Biochemist: Our target is an Rrf2 family transcriptional regulator from Rhizobium radiobacter: MYITSKSETAIRLLVFHAGRGRPLEPISTKEAAAALGTSADYLRYVSRILSYRGYLIAIKGRGFYLGRNPAEIPIACVLKITQRRTIEYGLVIQDMPKSIFSQFLEEKMGTGTMYFSYALSDLVSDWIAPLSPDR

The starting binder is a nanobody, numbered sequentially along its chain: QVQLVESGGRLVQTGGSLRLSCAASGDTSNIKAMGWFRQAPGKEREFVAAISFLLGILYYADSVAGRFTISRDNAKNTVALQMNSLKPEDTAIYYCAARARSSRSNYYRYWGQGTQVTVSS

Structure prediction before any mutation:
């Protein structure tokens, strides 16, 4: 299975929201773009997709916050949404290096047999950067 | 076992810039995140910045956002903290910390000895 840049960005964005430690406080697209190292315009596009499905909640003039419990967000369900445009892809094949994160996701999802059991909370628990010295 | 060594702390003037570096050695393949914390005299150690290694997500305390930048050099197993627009309030001992895989994986297990940063007026 090939993980698209859109899918990778969407999952990284959800992890950032889940791991921020300030639930229900909106995060601006500018702050999220700085944390992810990607353009604000591209993140706005990805955020709209996630918001339409209730994974993010938009707050006018302030940004987004996480709309569901991370334990109730299967990574496979996010991928179903963010991988949808494969039938419209161009015929141009790029030889781009895979990120370590994309490789990790392909390993977790590669069999397709257990992808329902790997949730956003599992990804956060495995890879979070704690914001407190004692936690 | 992981060992962390900070470097780059020194005296700088208000408005100046400084770059801290943290080198990790030992069993570094299990490092999942690294971060910077600081402690001013008479205060508790507080979060400054962190990076998640797999996810590439950068975290900053509100007090340093927009002025400090954390980055990682994968080839050297180092993490750097670029500090711009320094203020006297940034004066502290800066500690590097690393989270590795373990049964107690939700905290920073490894800490460096610290490097002093002093910002004069």
């Amino acid at each position: 299975m090939y993980i698209t840049s859109k899918s990778e960005t969407a999952i990284r964005l959800l992890v950032f929201h889940a791991g921020r430690g300030r639930p229900l406080e909106p995060i601006s697209t500018k702050e999220a773009a700085a944390a992810l190292g990607t353009s604000a315009d591209y993140l706005r596009y990805v955020s709209r997709i996630l918001s339409y499905r209730g994974y993010l909640i938009a707050i006018k003039g302030r940004g987004f916050y996480l709309g569901r419990n991370p334990a109730e967000i299967p990574i496979a369900c996010v991928l179903k949404i963010t991988q949808r445009r494969t039938i419209e892809y161009g015929l141009v094949i790029q030889d781009m290096p895979k990120s370590i994160f994309s490789q990790f996701l392909e390993e977790k999802m590669g069999t397709g047999t257990m992808y329902f059991s790997y949730a956003l909370s599992d990804l956060v628990s495995d890879w979070i950067a704690p914001l407190s010295p004692d936690r | 076992q992981v060992q962390l060594v900070e470097s780059g702390g020194r005296l700088v003037q208000t408005g100046g810039s400084l770059r801290l570096s943290c080198a990790a050695s030992g069993d570094t393949s299990n490092i999942k995140a690294m971060g910077w914390f600081r402690q001013a005299p008479g205060k508790e150690r507080e979060f400054v910045a962190a990076i998640s290694f797999l996810l590439g997500i950068l975290y900053y305390a509100d007090s340093v956002a927009g002025r400090f930048t954390i980055s990682r050099d994968n080839a050297k197993n180092t993490v750097a903290l670029q500090m711009n627009s320094l203020k006297p309030e940034d004066t502290a001992i800066y500690y590097c910390a690393a989270r590795a895989r373990s049964s107690r994986s939700n905290y920073y297990r490894y800490w460096g000895q610290g490097t002093q940063v002093t910002v004069s007026s």

How does it sit?

Structural biologist: All structures and outcomes here are computed, not measured. The binder's CDR2 loop lays Leu54, Leu55 and Ile57 across a hydrophobic surface that includes target Val15, Phe16, Phe101 and Trp127. CDR3 hydrogen-bonds to the target backbone nearby, while framework aromatics meet the target loop from Leu131 to Pro133.

Biochemist: Binder Ile57 touches target Val15, Phe16 and Leu36, and binder Leu58 pairs backbones with target Ala35. Tell me whether isoleucine 57 to valine with leucine 58 to lysine is predicted to bind better or worse than the start.

Structural biologist: Worse, by prediction, so the start remains the running best. No reliable placement emerges, but both substitutions plausibly reduce hydrophobic contact.

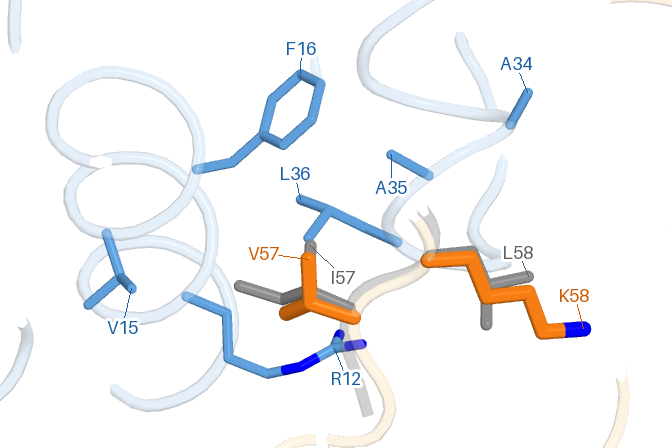
Isoleucine 57 to valine and leucine 58 to lysine, overlaid on the earlier pose, with old side chains gray, new ones orange, and target residues including Phe16 and Ala35 blue. These views use one predicted model apiece and draw its polar contacts as dashes; the text counts only contacts that most of the models share.

Biochemist: The binder's Gly56 backbone hydrogen-bonds to target Arg12, and binder Tyr108 to the target's Pro130 backbone. Could glycine 56 to threonine with tyrosine 108 to lysine boost binding?

Structural biologist: No, the pair is predicted to reduce binding. The new contacts are uncertain. Threonine may restrict the loop, and lysine gives up a ring that lay against target Pro130.

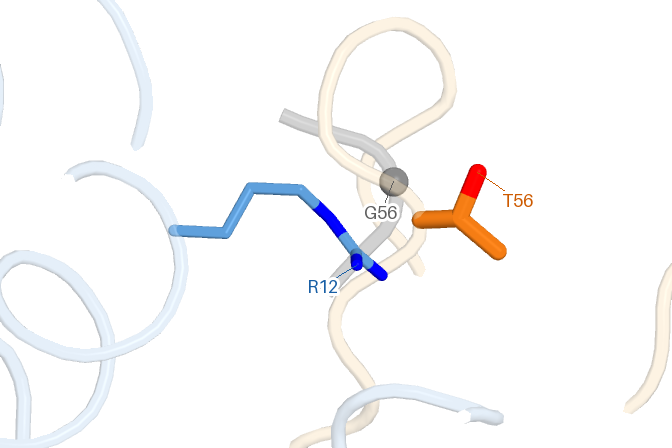
Glycine 56 to threonine beside target Arg12.

Biochemist: Take lysine 32 to leucine, leucine 54 to tyrosine, glycine 56 to glutamine and leucine 58 to valine. Binder Lys32 bonds to the target's Asp126 backbone, and binder Leu54 nestles among target Ile100, Phe101, Phe104 and Trp127. Does this design retain less affinity than the running best?

Structural biologist: Yes, it is predicted to retain less, and its position is unresolved. Tyrosine might crowd that hydrophobic cluster, though any of the four could be responsible.

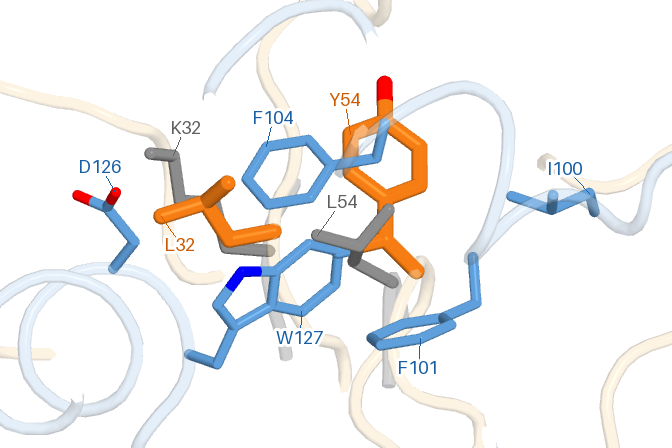
Leucine 54 to tyrosine and lysine 32 to leucine near target Phe101, Asp126 and Trp127.

Biochemist: Binder Ser52 bonds to the target's Trp127 backbone, and binder Leu58 rests on target Ala35. Is serine 52 to leucine with leucine 58 to methionine better or worse?

Structural biologist: Predicted binding is worse, with no dependable pose. Leucine cannot replace serine's hydroxyl, which may matter, but the pair doesn't isolate that effect.

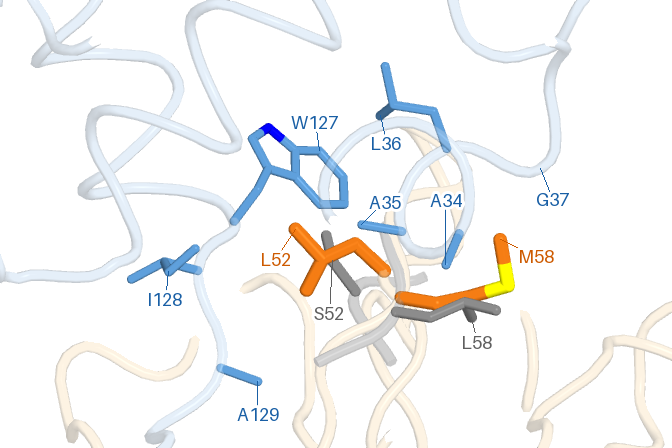
Leucine 58 to methionine and serine 52 to leucine with target Ala35 and Trp127.

Biochemist: Binder Ala33 touches target Ala129, while binder Arg104 has no lasting contact. Could alanine 33 to methionine with arginine 104 to proline strengthen binding?

Structural biologist: Yes, it is expected to, and both enter the running best. Binder Met33 reaches target Ile128 as well as Ala129, perhaps filling spare space. Binder Pro104 makes no consistent contact but could stiffen CDR3. Neighbouring contacts shift too: binder Asn106 now meets target Pro130, while binder Tyr108 loses its hydrogen bond there.

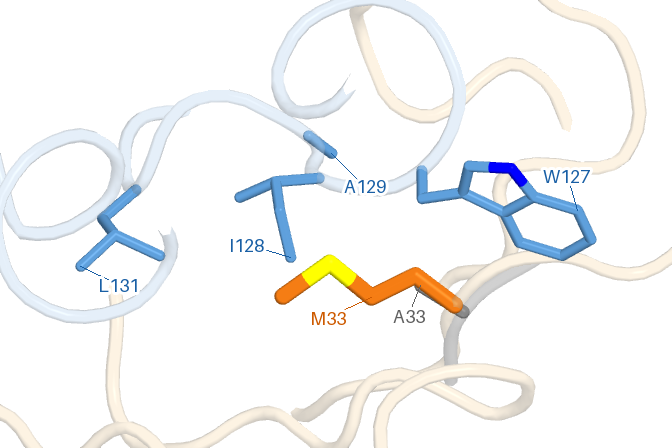
Alanine 33 to methionine beside target Ile128 and Ala129.

Biochemist: Binder Lys32 now simply leans on target Trp127, and binder Leu58 still meets target Ala35. Does lysine 32 to alanine with leucine 58 to methionine retain less affinity?

Structural biologist: No, it is predicted to hold more, and both carry forward. Both positions keep their contacts, and binder Arg101 gains one with target Trp127. Trimming the lysine may make room for that, though methionine could also contribute.

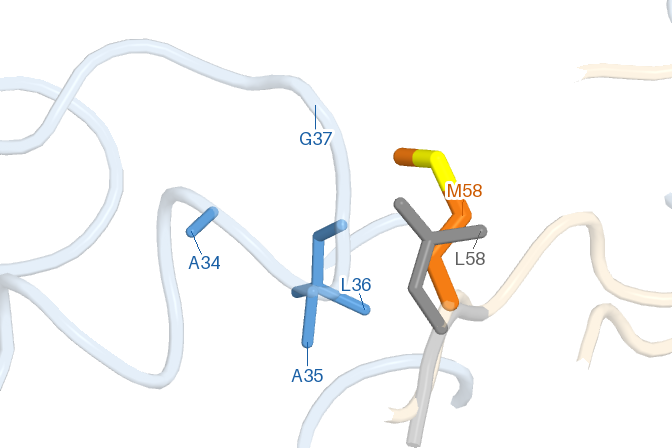
Leucine 58 to methionine beside target Ala35 and Leu36.

Biochemist: Consider isoleucine 31 to proline, leucine 55 to tyrosine, arginine 99 to threonine and tyrosine 108 to phenylalanine. In order, the old residues graze target Trp127, fit among target Arg12, Val15, Phe101 and Trp127, bond to the target backbone at Ser125 and Ile128, and touch target Ala129. Better or worse?

Structural biologist: Far worse in predicted binding, with no trustworthy arrangement. Tyrosine may be too bulky at 55, and threonine is probably too short for arginine's hydrogen bonds.

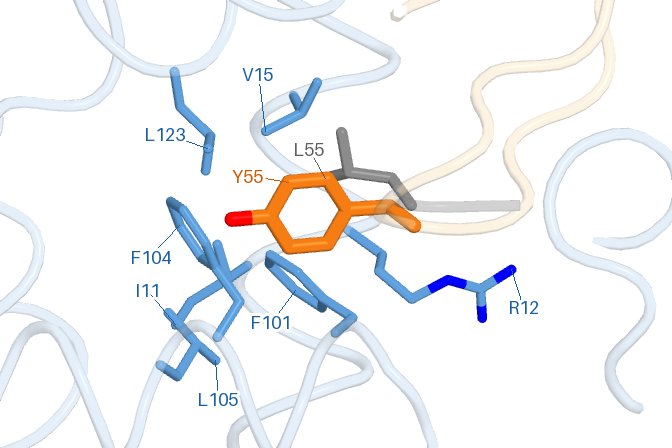
Leucine 55 to tyrosine, overlaid on the earlier pose near target Arg12, Val15 and Phe101.

Biochemist: Binder Gly56 skims target Arg12 and Ala35, beside binder Ile57 on its hydrophobic patch. Could glycine 56 to lysine, isoleucine 57 to leucine, arginine 99 to asparagine and tyrosine 108 to tryptophan boost binding?

Structural biologist: No, they are expected to reduce it sharply. Without a clear pose, I can only suggest that lysine repels target Arg12 and asparagine lacks arginine's reach.

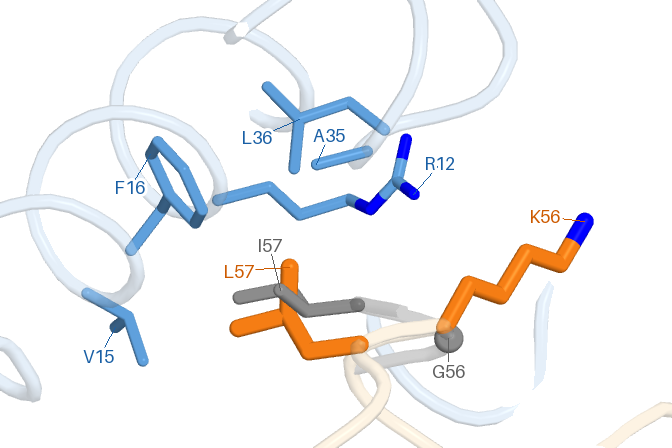
Isoleucine 57 to leucine and glycine 56 to lysine near target Arg12, Phe16 and Leu36.

Biochemist: Binder Met33 covers target Ile128 and Ala129, and binder Ile57 meets target Arg12, Val15, Phe16 and Leu36. Does methionine 33 to glycine with isoleucine 57 to valine retain less affinity?

Structural biologist: Yes, far less is expected. The binder cannot be placed reliably, but shrinking both side chains probably leaves gaps against two hydrophobic patches.

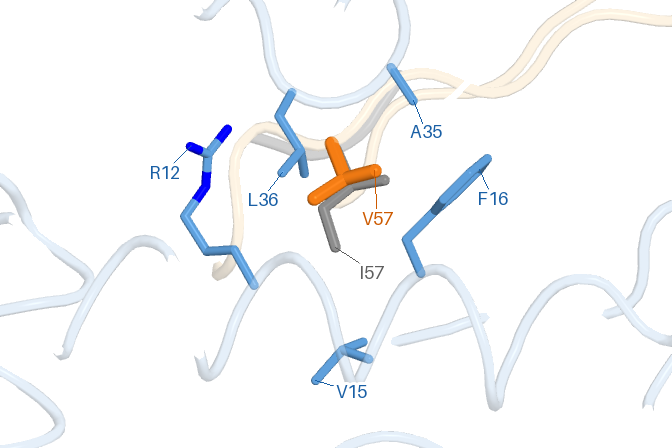
Isoleucine 57 to valine, overlaid on the earlier pose near target Val15, Phe16 and Leu36.

Biochemist: With binder Gly56 near target Arg12 and binder Arg99 holding the target backbone, tell me how glycine 56 to proline with arginine 99 to serine compares.

Structural biologist: It is predicted to bind far worse, and its geometry is uncertain. Proline may distort CDR2, while serine probably cannot span the distance to the target backbone.

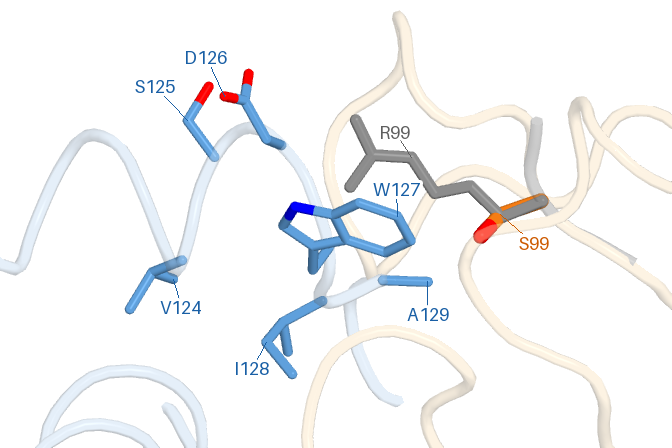
Arginine 99 to serine, overlaid on the earlier pose near target Ser125, Asp126 and Ile128.

Biochemist: Binder Asn106 lies against target Pro130, and binder Tyr108 against target Ala129. Could asparagine 106 to aspartate with tyrosine 108 to tryptophan tighten binding?

Structural biologist: No, modelled binding is weaker. Binder Trp108 keeps the contact and adds a hydrogen bond to the target's Pro130 backbone. However, binder Asp106 only brushes target Arg135, and binder Arg99 stops packing against target Asp126. Those losses, or the added charge, may outweigh the new bond.

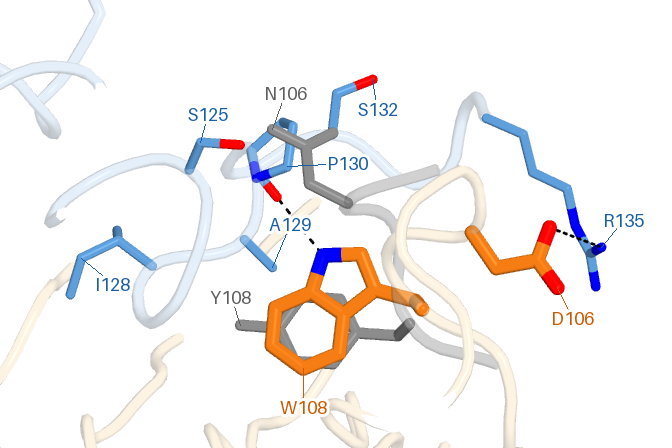
Tyrosine 108 to tryptophan and asparagine 106 to aspartate near target Ala129, Pro130 and Arg135.

Biochemist: Binder Leu54 sits among target Ile100, Phe101, Phe104 and Trp127, and binder Met58 rests on target Ala35 and pairs backbones with it. Does leucine 54 to phenylalanine with methionine 58 to tryptophan retain less affinity?

Structural biologist: Yes, its predicted affinity is far lower, and no settled placement emerges. Both replacements are hydrophobic, so the trouble may be the bulk and rigidity of a ring at either site.

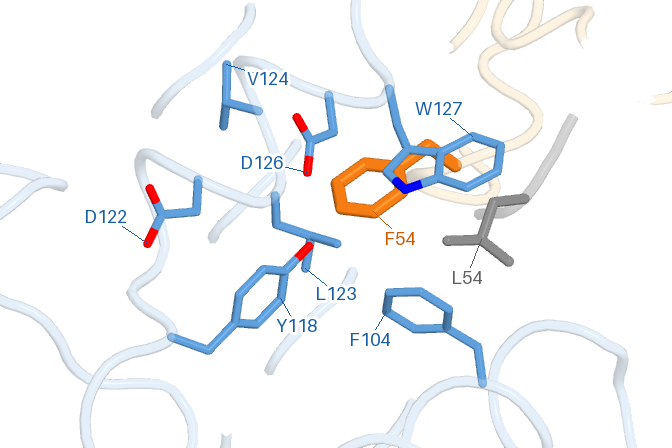
Leucine 54 to phenylalanine, overlaid on the earlier pose near target Phe104, Leu123 and Trp127.

Biochemist: In the running best, binder Ser52 lightly touches target Trp127 and Ile128, and binder Tyr108 meets target Ala129. Is serine 52 to aspartate with tyrosine 108 to alanine better or worse?

Structural biologist: Much worse by prediction, with no convincing pose. Burying a charge beside hydrophobic residues could be costly, as could removing the ring.

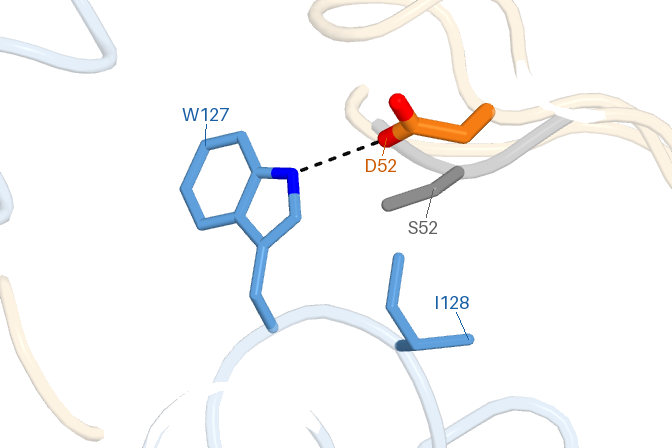
Serine 52 to aspartate beside target Trp127 and Ile128.

Biochemist: Binder Met33 touches target Ile128 and Ala129, binder Gly56 and Met58 border target Ala35, and binder Ala100 has no regular partner. Could methionine 33 to alanine, glycine 56 to glutamine, methionine 58 to lysine and alanine 100 to aspartate boost binding?

Structural biologist: No, modelled binding drops. Binder Gln56 and Lys58 make backbone hydrogen bonds to target Arg12 and Ala35 respectively. But the lysine no longer packs against that alanine, binder Ala33 falls short of target Ile128, and binder Asp62 loses its salt bridge to target Arg22. Backbone bonds apparently don't make up for those losses.

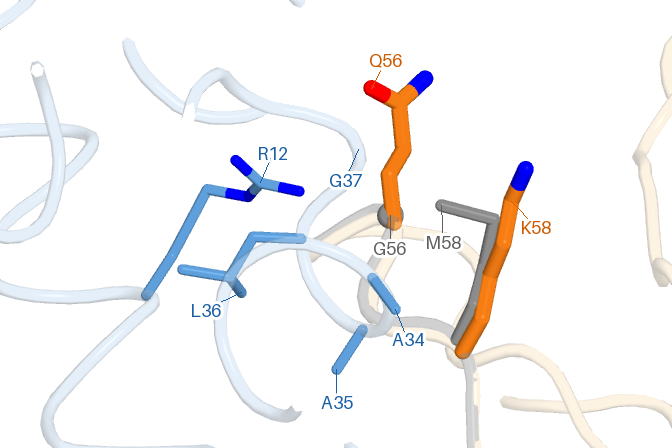
Methionine 58 to lysine and glycine 56 to glutamine near target Arg12 and Ala35.

Biochemist: Binder Leu54 sits in the target's aromatic cluster, binder Ser52 and Tyr108 border target residues 127 to 129, and binder Phe53 has no stable contact. Does a design taking serine 52, phenylalanine 53 and tyrosine 108 each to histidine, with leucine 54 to serine, retain less affinity?

Structural biologist: Yes, computed affinity falls steeply. The new contacts can't be assigned, but a small polar serine seems a poor partner for target Phe101 and Trp127, and the histidines may add to the cost.

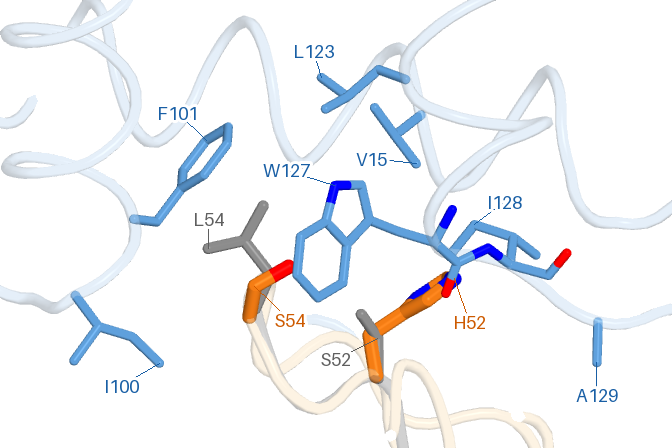
Leucine 54 to serine and serine 52 to histidine, overlaid on the earlier pose near target Phe101 and Trp127.

Biochemist: Take isoleucine 31 to threonine, phenylalanine 53 to valine, tyrosine 59 to phenylalanine and asparagine 106 to glycine. In order, the old residues graze target Trp127, lack a steady partner, contact target Phe16, Ile128 and Leu131, and touch target Pro130. Is this design better or worse than the running best?

Structural biologist: It is predicted to bind better, and all four are kept. Binder Phe59 has the same partners, and shedding the hydroxyl may suit those hydrophobic surroundings. Binder Thr31 brushes target Trp127, binder Val53 target Ile100, and binder Gly106 target Ala129 and Pro130. Binder Arg99 shifts its packing from target Asp126 to Ile128. These small changes don't single out a cause.

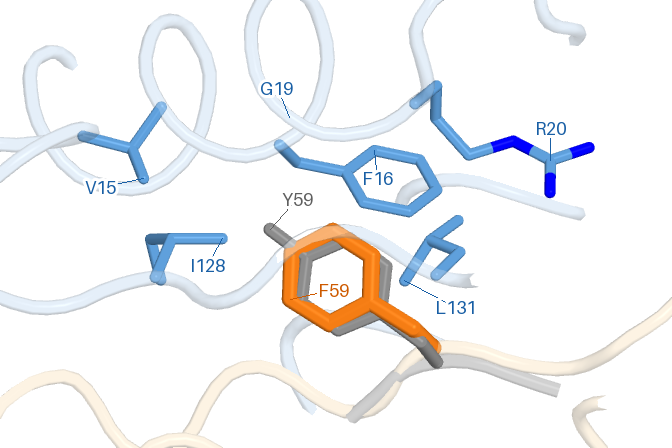
Tyrosine 59 to phenylalanine among target Phe16, Ile128 and Leu131.

Biochemist: Which design is best overall?

Structural biologist: That one. It is predicted to bind far better than the start, with moderate confidence in its interface. It carries Thr31, Ala32, Met33, Val53, Met58, Phe59, Pro104 and Gly106: QVQLVESGGRLVQTGGSLRLSCAASGDTSNTAMMGWFRQAPGKEREFVAAISVLLGIMFYADSVAGRFTISRDNAKNTVALQMNSLKPEDTAIYYCAARARSSPSGYYRYWGQGTQVTVSS

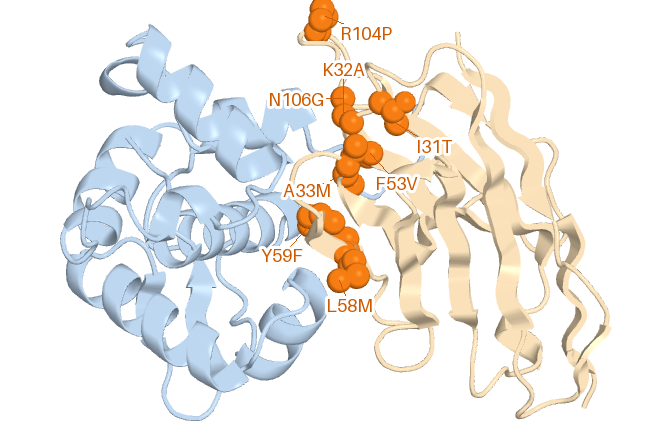
The whole final complex, with the target pale blue, the binder pale orange and side chains that differ from the start as orange spheres.

Biochemist: So what does this target want from a binder?

Structural biologist: The predictions favor a closely fitted hydrophobic CDR2. Binder Leu54 and Leu55 meet target Phe101 and Trp127, binder Ile57 covers target Val15 and Phe16, and binder Phe59 reaches target Ile128 and Leu131. They also favor methionine at binder 33 and 58, with a small residue at 32. For polar anchors, binder Arg99 holds the target backbone around Ser125, binder Asp62 pairs with target Arg20 and Arg22, and the CDR2 backbone bonds to target Arg12 and Ala35.

They disfavor designs that replace binder Ser52, Gly56, Ile57, Arg99 or Tyr108, shrink Met33, or put aromatic or polar side chains at 54, 55 or 58. Those substitutions always come with others, so each warning is an inference from combinations.